Recognition of an acetyltransferase surface by a helical minibinder

The site on 2,3,4,5-tetrahydropyridine-2,6-dicarboxylate N-acetyltransferase from Actinomycetes poses a problem of mixed chemistry. Along its helical surface, glutamates that favor water or a positive partner lie beside leucines that favor burial, and glycines leave shallow hollows. A 65-residue minibinder must accommodate all of these at once. Every structure and outcome described here is a computational prediction, not a measurement.

Target sequence: MTRRALIVAIGGKEPEVDAEAFVAPNASLIGDVTVGAGASVWYGAVVRGDVERISVGAQANVQDNVTLHADPGFPVRIGERVSIGHNAVVHGATVEDDCLIGMGATVLNGAVIGAGSLVAAQALVPQGMVVPAGSLVAGVPAKVRRELSAEEREGLTLNGTLYAGLAQAHREVHE

Starting binder sequence: SDLEEKVAKLFEELEKKGASPREIIKALFEVLKENPRLAIVVIRELYKFLENNPELARFFKFILF

Predicted structure:
């Protein structure tokens, strides 16, 4: 028996998933969605591009039960090597390369998370907030708290690398 | 297994030398670049290592998982 992710065409658009991506068998991809090379979409995640485009960059990981959705005029752009932690919501926002979105965080329409930034667990990034590159962002509502150290930024990329390895292991289980 | 022993040995050496967070991160990058399927073993061994190294645990738990 083969389990397969829910991949749904709607509005004349069907998700485009790179052959080297991992998509868990209970993930849902709907509509105008692209998933780049080596990216991963984990168990129970929902990527719903029914009214606006959603792109997931190469080697990004969209972890368990994450929701990606967009409003018209507010596409979701997930950069390369981005980690989006369990149960996070990214709605109509841009997350630039090498960011980590902490578990349970919410990022709202028009926000831009600058490259190499950490959004702390459970943070609420309000609409339109522009976070400078290399920032620690935390709280409800979120505020830029400080600049990340070089070691901290390196740790963010380690998380992505760990998830790339996990994705290969999980892919092998479902083959 | 041979691969699991290799990862355990890596953490033993990192502990012996008093490796910094940067050195640990670099070593793990090297292992995972060469053999990504070791990720599960690396995660398990990393958590064991951090149990015995609380100052490092504070750093890593802030930015992982």

Helices 2, 3 and 4 of the binder and its terminal loop meet the target mainly between E151 and L166. Each variant is compared with the parent sequence, meaning the best design so far. All mutations are in the binder.

1. Changing I to L at position 43 leaves the modelled interaction about the same. In helix 3, isoleucine rests against target L166, and leucine reaches L162 as well. Elsewhere, binder I63 gains target E152 and binder F65 loses target Y163. The two isomers appear to suit this nonpolar patch equally, and the parent sequence stays.

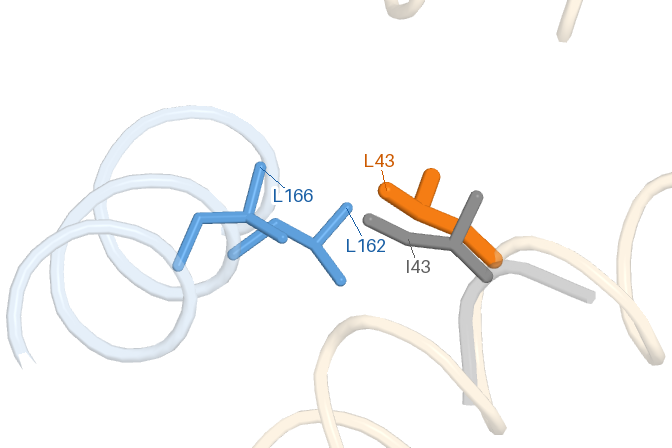
I to L at position 43 beside target L162 and L166, with the old side chain gray, the new one orange and target residues blue. Throughout, dashed lines are the polar contacts of just the one model drawn; some don't hold up in repeat predictions, and the text doesn't count them.

2. With F to Q at position 59, the variant scores below the parent sequence. The phenylalanine in helix 4 lies across target E151 and E152, whereas glutamine touches only E151. A glutamate has methylene groups beneath its charge, and the ring probably covers them better. A new backbone hydrogen bond from binder L64 to target N159 does not compensate.

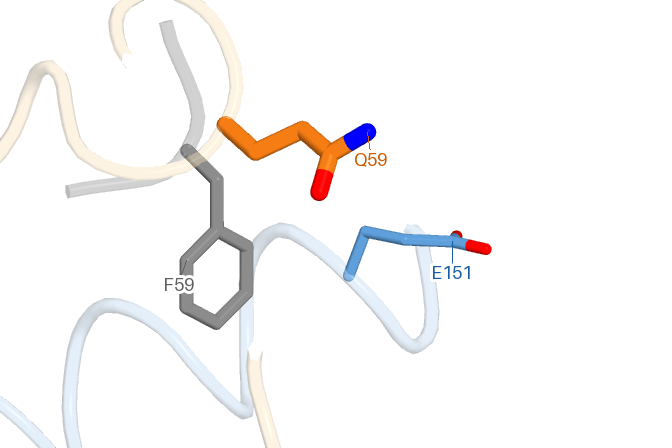
F to Q at position 59 near target E151, with the old binder overlaid on the new pose.

3. Combining R to L at position 22 with F to R at position 62 gives no clear change. In helix 2, leucine keeps contact with target E151 and E154 but loses the salt bridge to E154. In helix 4, arginine trades contact with target L118 and E152 for a salt bridge to E152, close to the like charge of target R146. Gains and losses may cancel, and neither mutation is kept.

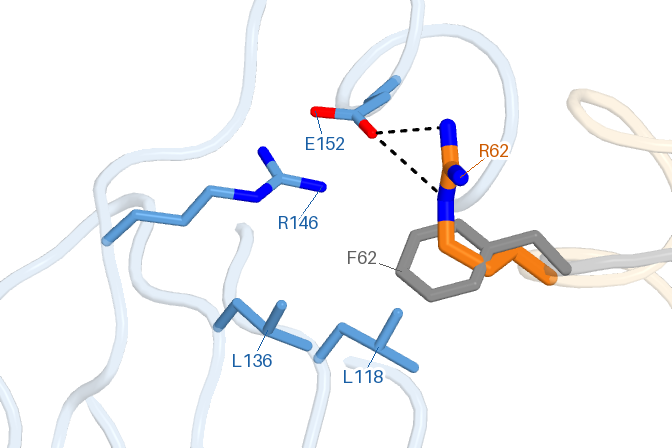
F to R at position 62 among target L118, R146 and E152.

4. The modelled interaction gets weaker with L to F at position 28 and R to Q at position 37. In the parent sequence, L28 of helix 2 sits against target L158, and R37 of helix 3 grazes target E172. The variant has no reliably predicted binding mode, so its contacts cannot separate crowding by the ring from loss of the charge.

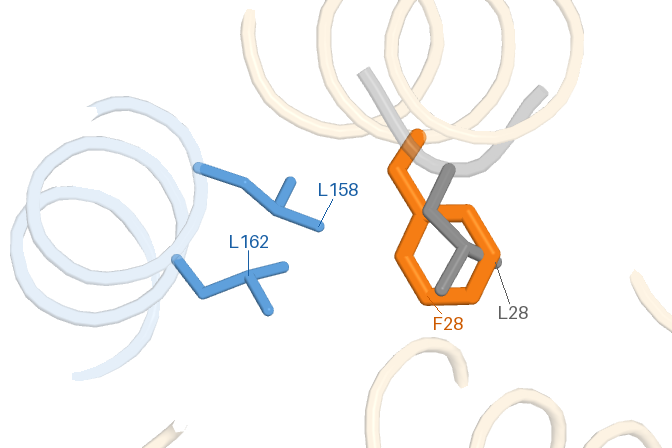
L to F at position 28, shown with target L158 and L162.

5. A variant with I to Q at position 25 and A to V at position 39 scores below the parent sequence. I25 of helix 2 ordinarily covers target E154 and L158, and A39 of helix 3 fits against target G165 and L166. The new complex is too uncertain to interpret. A polar amide on leucine, or a branched side chain facing glycine, could be responsible.

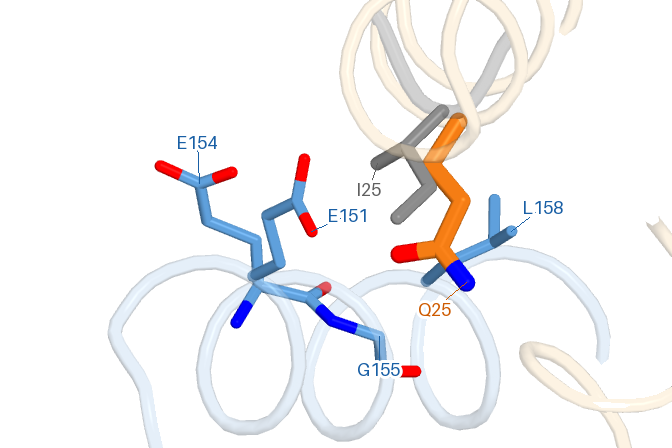
I to Q at position 25 near target E154 and L158, with the variant overlaid on the earlier pose.

6. With L to V at position 32 and I to W at position 63, the modelled interaction weakens. The shorter valine in helix 2 keeps target T161 but loses L162. Tryptophan in helix 4 stays on target G155, exchanging L156 for L158 and L162, and binder F29 loses target T157. The bulky ring may unsettle the fit, although the valine is an equally plausible cause.

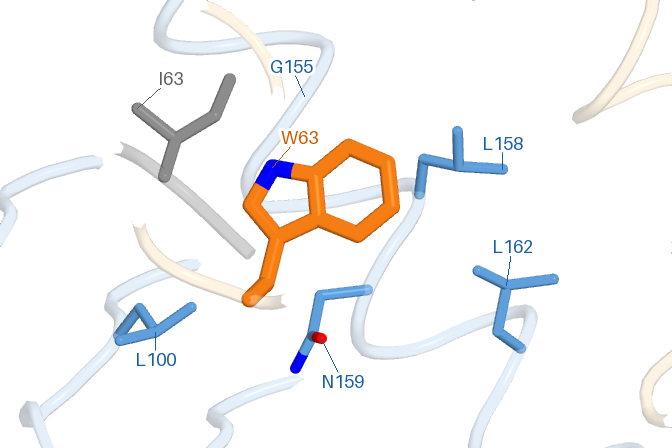
I to W at position 63 near target G155, L158 and L162, with the old binder overlaid on the new pose.

7. Pairing F to R at position 62 with I to V at position 63 scores above the parent sequence. Arginine again leaves target L118 and forms a salt bridge with E152, despite nearby R146. Valine retains target G155 and L156 and adds E152. Binder L64 now lies on target L158 and L162, while binder F65 loses target Y163. The smaller residue may let the helix end settle closer, but neither mutation is tested alone here. Both enter the new parent sequence.

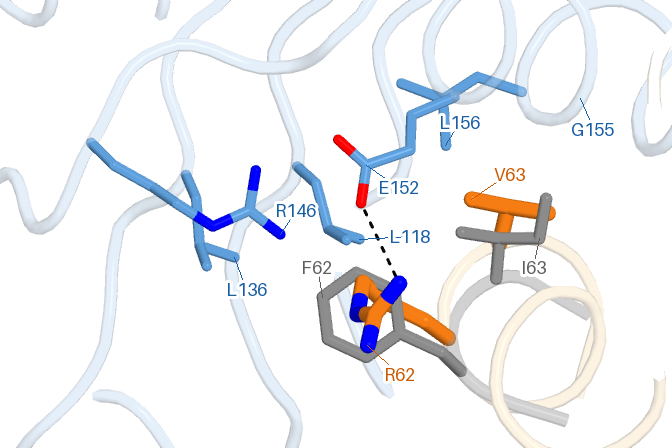
I to V at position 63 and F to R at position 62, with target R146, E152, G155 and L156.

8. Replacing L with F at position 32 makes the modelled interaction weaker. The ring keeps target T161 and L162 and adds L158, and binder I43 also reaches L162. However, binder L64 loses its hold on that same L162. The larger side chain seems to compete with a neighbor for surface that is already covered, so L32 remains.

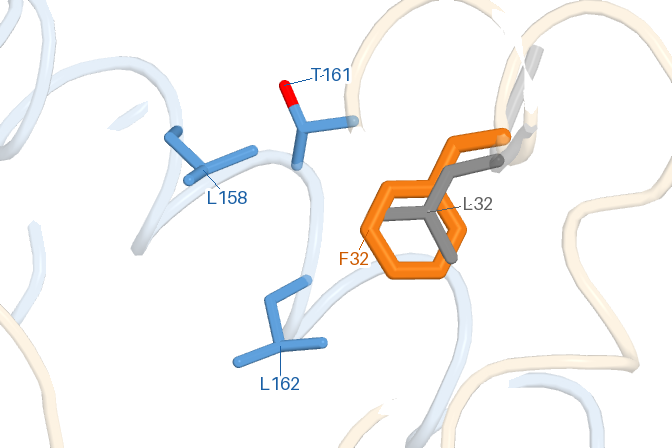
L to F at position 32 against target L158, T161 and L162.

9. The variant carrying R to Y at position 22 and R to I at position 62 scores far below the parent sequence. Tyrosine lies on target E151 and E154, without the former backbone hydrogen bond to E151 or salt bridge to E154. Isoleucine only brushes target L118 and E152, giving up the salt bridge to E152, and binder L64 loses target L162. Removing both positive charges from this acidic patch is a likely cause, though each mutation's share is unknown.

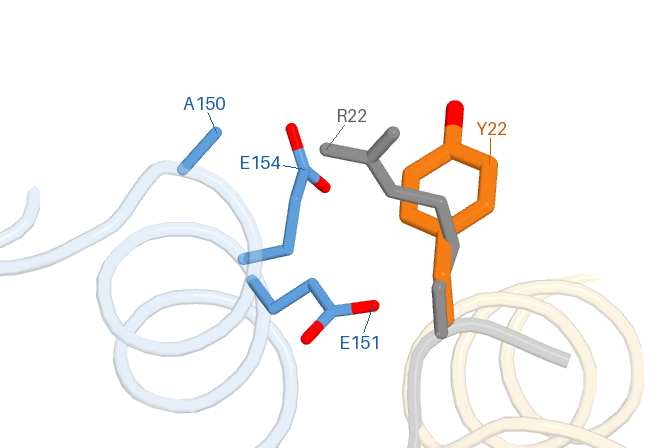
R to Y at position 22 beside target E151 and E154.

10. Shortening V to A at position 63 weakens the modelled interaction. Valine spans target E152, G155 and L156, but alanine reaches only G155, and binder L64 again loses target L162. A methyl group is apparently too small to fill the hollow over the glycine, and valine is retained.

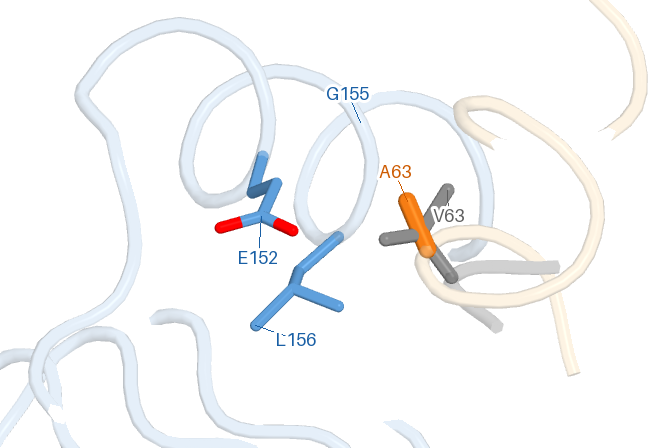
V to A at position 63 facing target E152, G155 and L156.

11. With A to L at position 39 and L to H at position 64, the modelled interaction gets much weaker. In the parent sequence, A39 sits close to target G165 and L166, and L64 of the terminal loop covers target L158, N159 and L162. The variant cannot be placed with confidence. Both enlargements of A39 accompany uncertain complexes, which hints at limited room, but a polar histidine among leucines could also be costly.

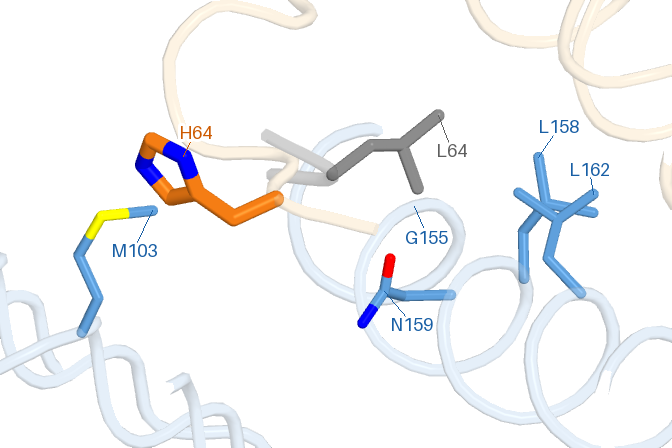
L to H at position 64 near target L158, N159 and L162, with the variant overlaid on the earlier pose.

12. Mutating P to F at position 21 and R to Q at position 37 yields a variant that scores far below the parent sequence. Proline in helix 2 hardly meets target E151, whereas phenylalanine presses on E151 and G155. Glutamine makes no lasting contact where arginine now has a salt bridge to target E172. Binder R22 and F60 gain contact with target E154 and L158, respectively, while binder F59 loses E151 and V63 loses E152. Displacement of helix 4 and the missing salt bridge may both contribute.

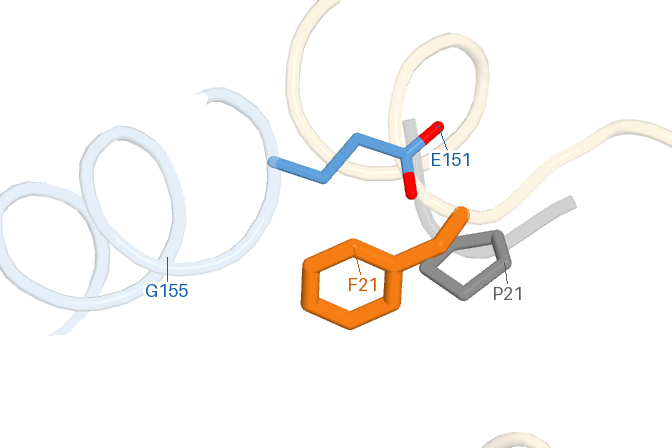
P to F at position 21 against target E151 and G155.

13. The modelled interaction gets stronger with F to V at position 65. In the parent sequence, the terminal phenylalanine has no persistent partner. Valine nestles against G85, L100 and M103 in the target's loops, and its backbone forms hydrogen bonds with target N159 and Y163. Binder P21 gains target E151, while binder L64 loses target L158. The compact side chain probably fits a recess that the ring does not, bringing the backbone within bonding distance. This variant becomes the parent sequence.

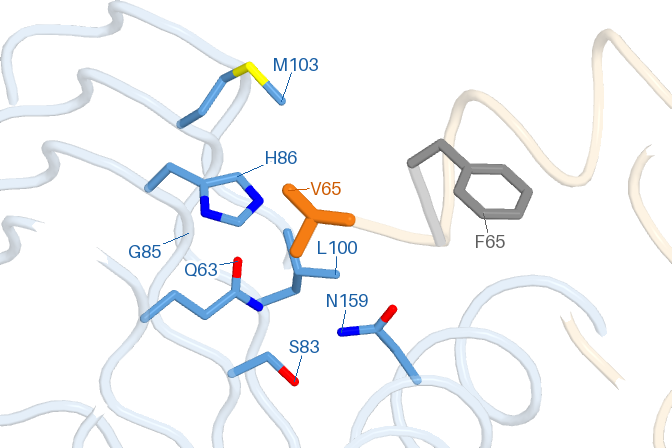
F to V at position 65 among target G85, L100, M103 and N159.

14. On its own, R to L at position 22 scores about level with the parent sequence. Leucine lies on target E151 and E154, losing the hydrogen bond and salt bridge that arginine makes there, and binder P36 picks up target Q168. Nonpolar contact seems able to replace these polar bonds, so losing the E154 bridge is unlikely to explain variant 9 by itself. R22 stays.

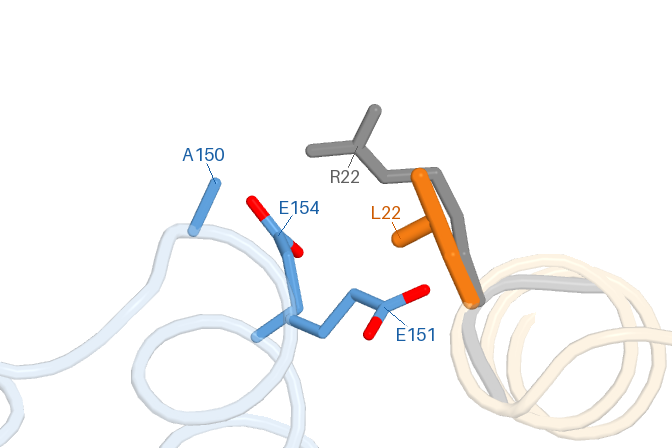
R to L at position 22 next to target E151 and E154.

15. Changing I to L at position 43 in the current parent sequence leaves the modelled interaction essentially unchanged. As in variant 1, leucine adds target L162 to the existing contact with L166. Binder L32 and L64 already cover L162, which may explain why little is gained. Isoleucine is kept.

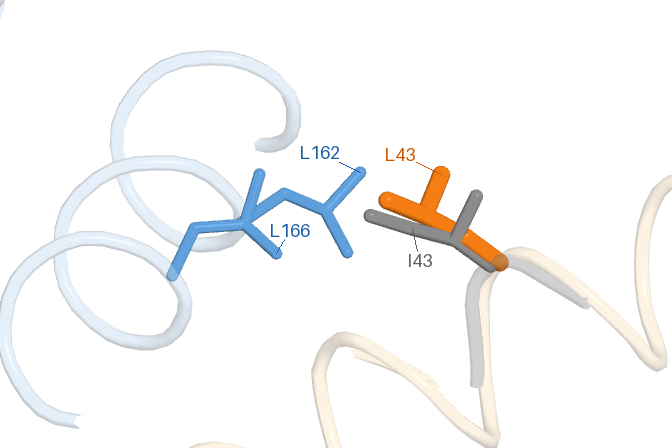
I to L at position 43 alongside target L162 and L166.

16. With F to N at position 29 and F to Y at position 59, the variant scores far below the parent sequence. In helix 2, asparagine still touches target L158 but replaces the ring's packing on T157 and T161 with hydrogen bonds. Tyrosine keeps target E151 and E152 and adds a hydrogen bond to the E151 backbone. Binder I25, I43 and F60 gain contacts, but V63, L64 and V65 lose target E152, L162 and M103, respectively. The new hydrogen bonds may merely replace bonds to water while nonpolar burial suffers, though neither mutation can be blamed alone.

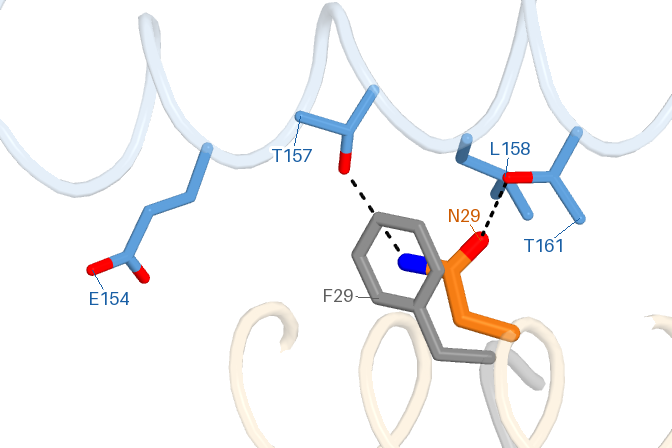
F to N at position 29 near target T157, L158 and T161.

The best design is variant 13, which carries F to R at position 62, I to V at position 63 and F to V at position 65. It scores far above the starting binder, and its interface is predicted with confidence.

Final binder sequence: SDLEEKVAKLFEELEKKGASPREIIKALFEVLKENPRLAIVVIRELYKFLENNPELARFFKRVLV

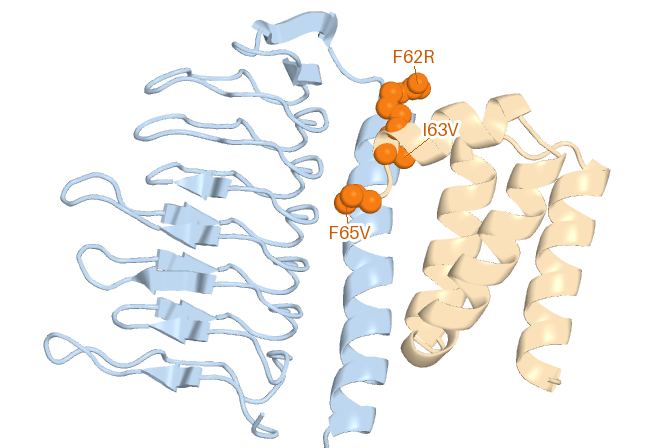
The final complex, with the target pale blue, the binder pale orange and the side chains that differ from the start as orange spheres.

The predictions favor nonpolar cover along the target helix from T157 to L166, supplied by binder I25, L28, F29, L32, A39, I43 and L64. Leucine does better than phenylalanine at position 32, and either isoleucine or leucine serves at 43. At the chain's end, they favor modest branched residues: valine at 63 over target G155, where alanine seems too small, and valine at 65 against target G85, L100 and M103, with its backbone bonded to N159 and Y163.

For the target's glutamates, the favored design offers phenylalanine at 59 across E151 and E152, and arginines at 62 and 37 paired with E152 and E172, although neither arginine's value is isolated. Position 22 accepts arginine or leucine. On evidence from paired mutations, the predictions discourage added bulk at 21, 28, 39 and 63, polar replacements at 25, 29 and 64, and removal of both arginines at 22 and 62.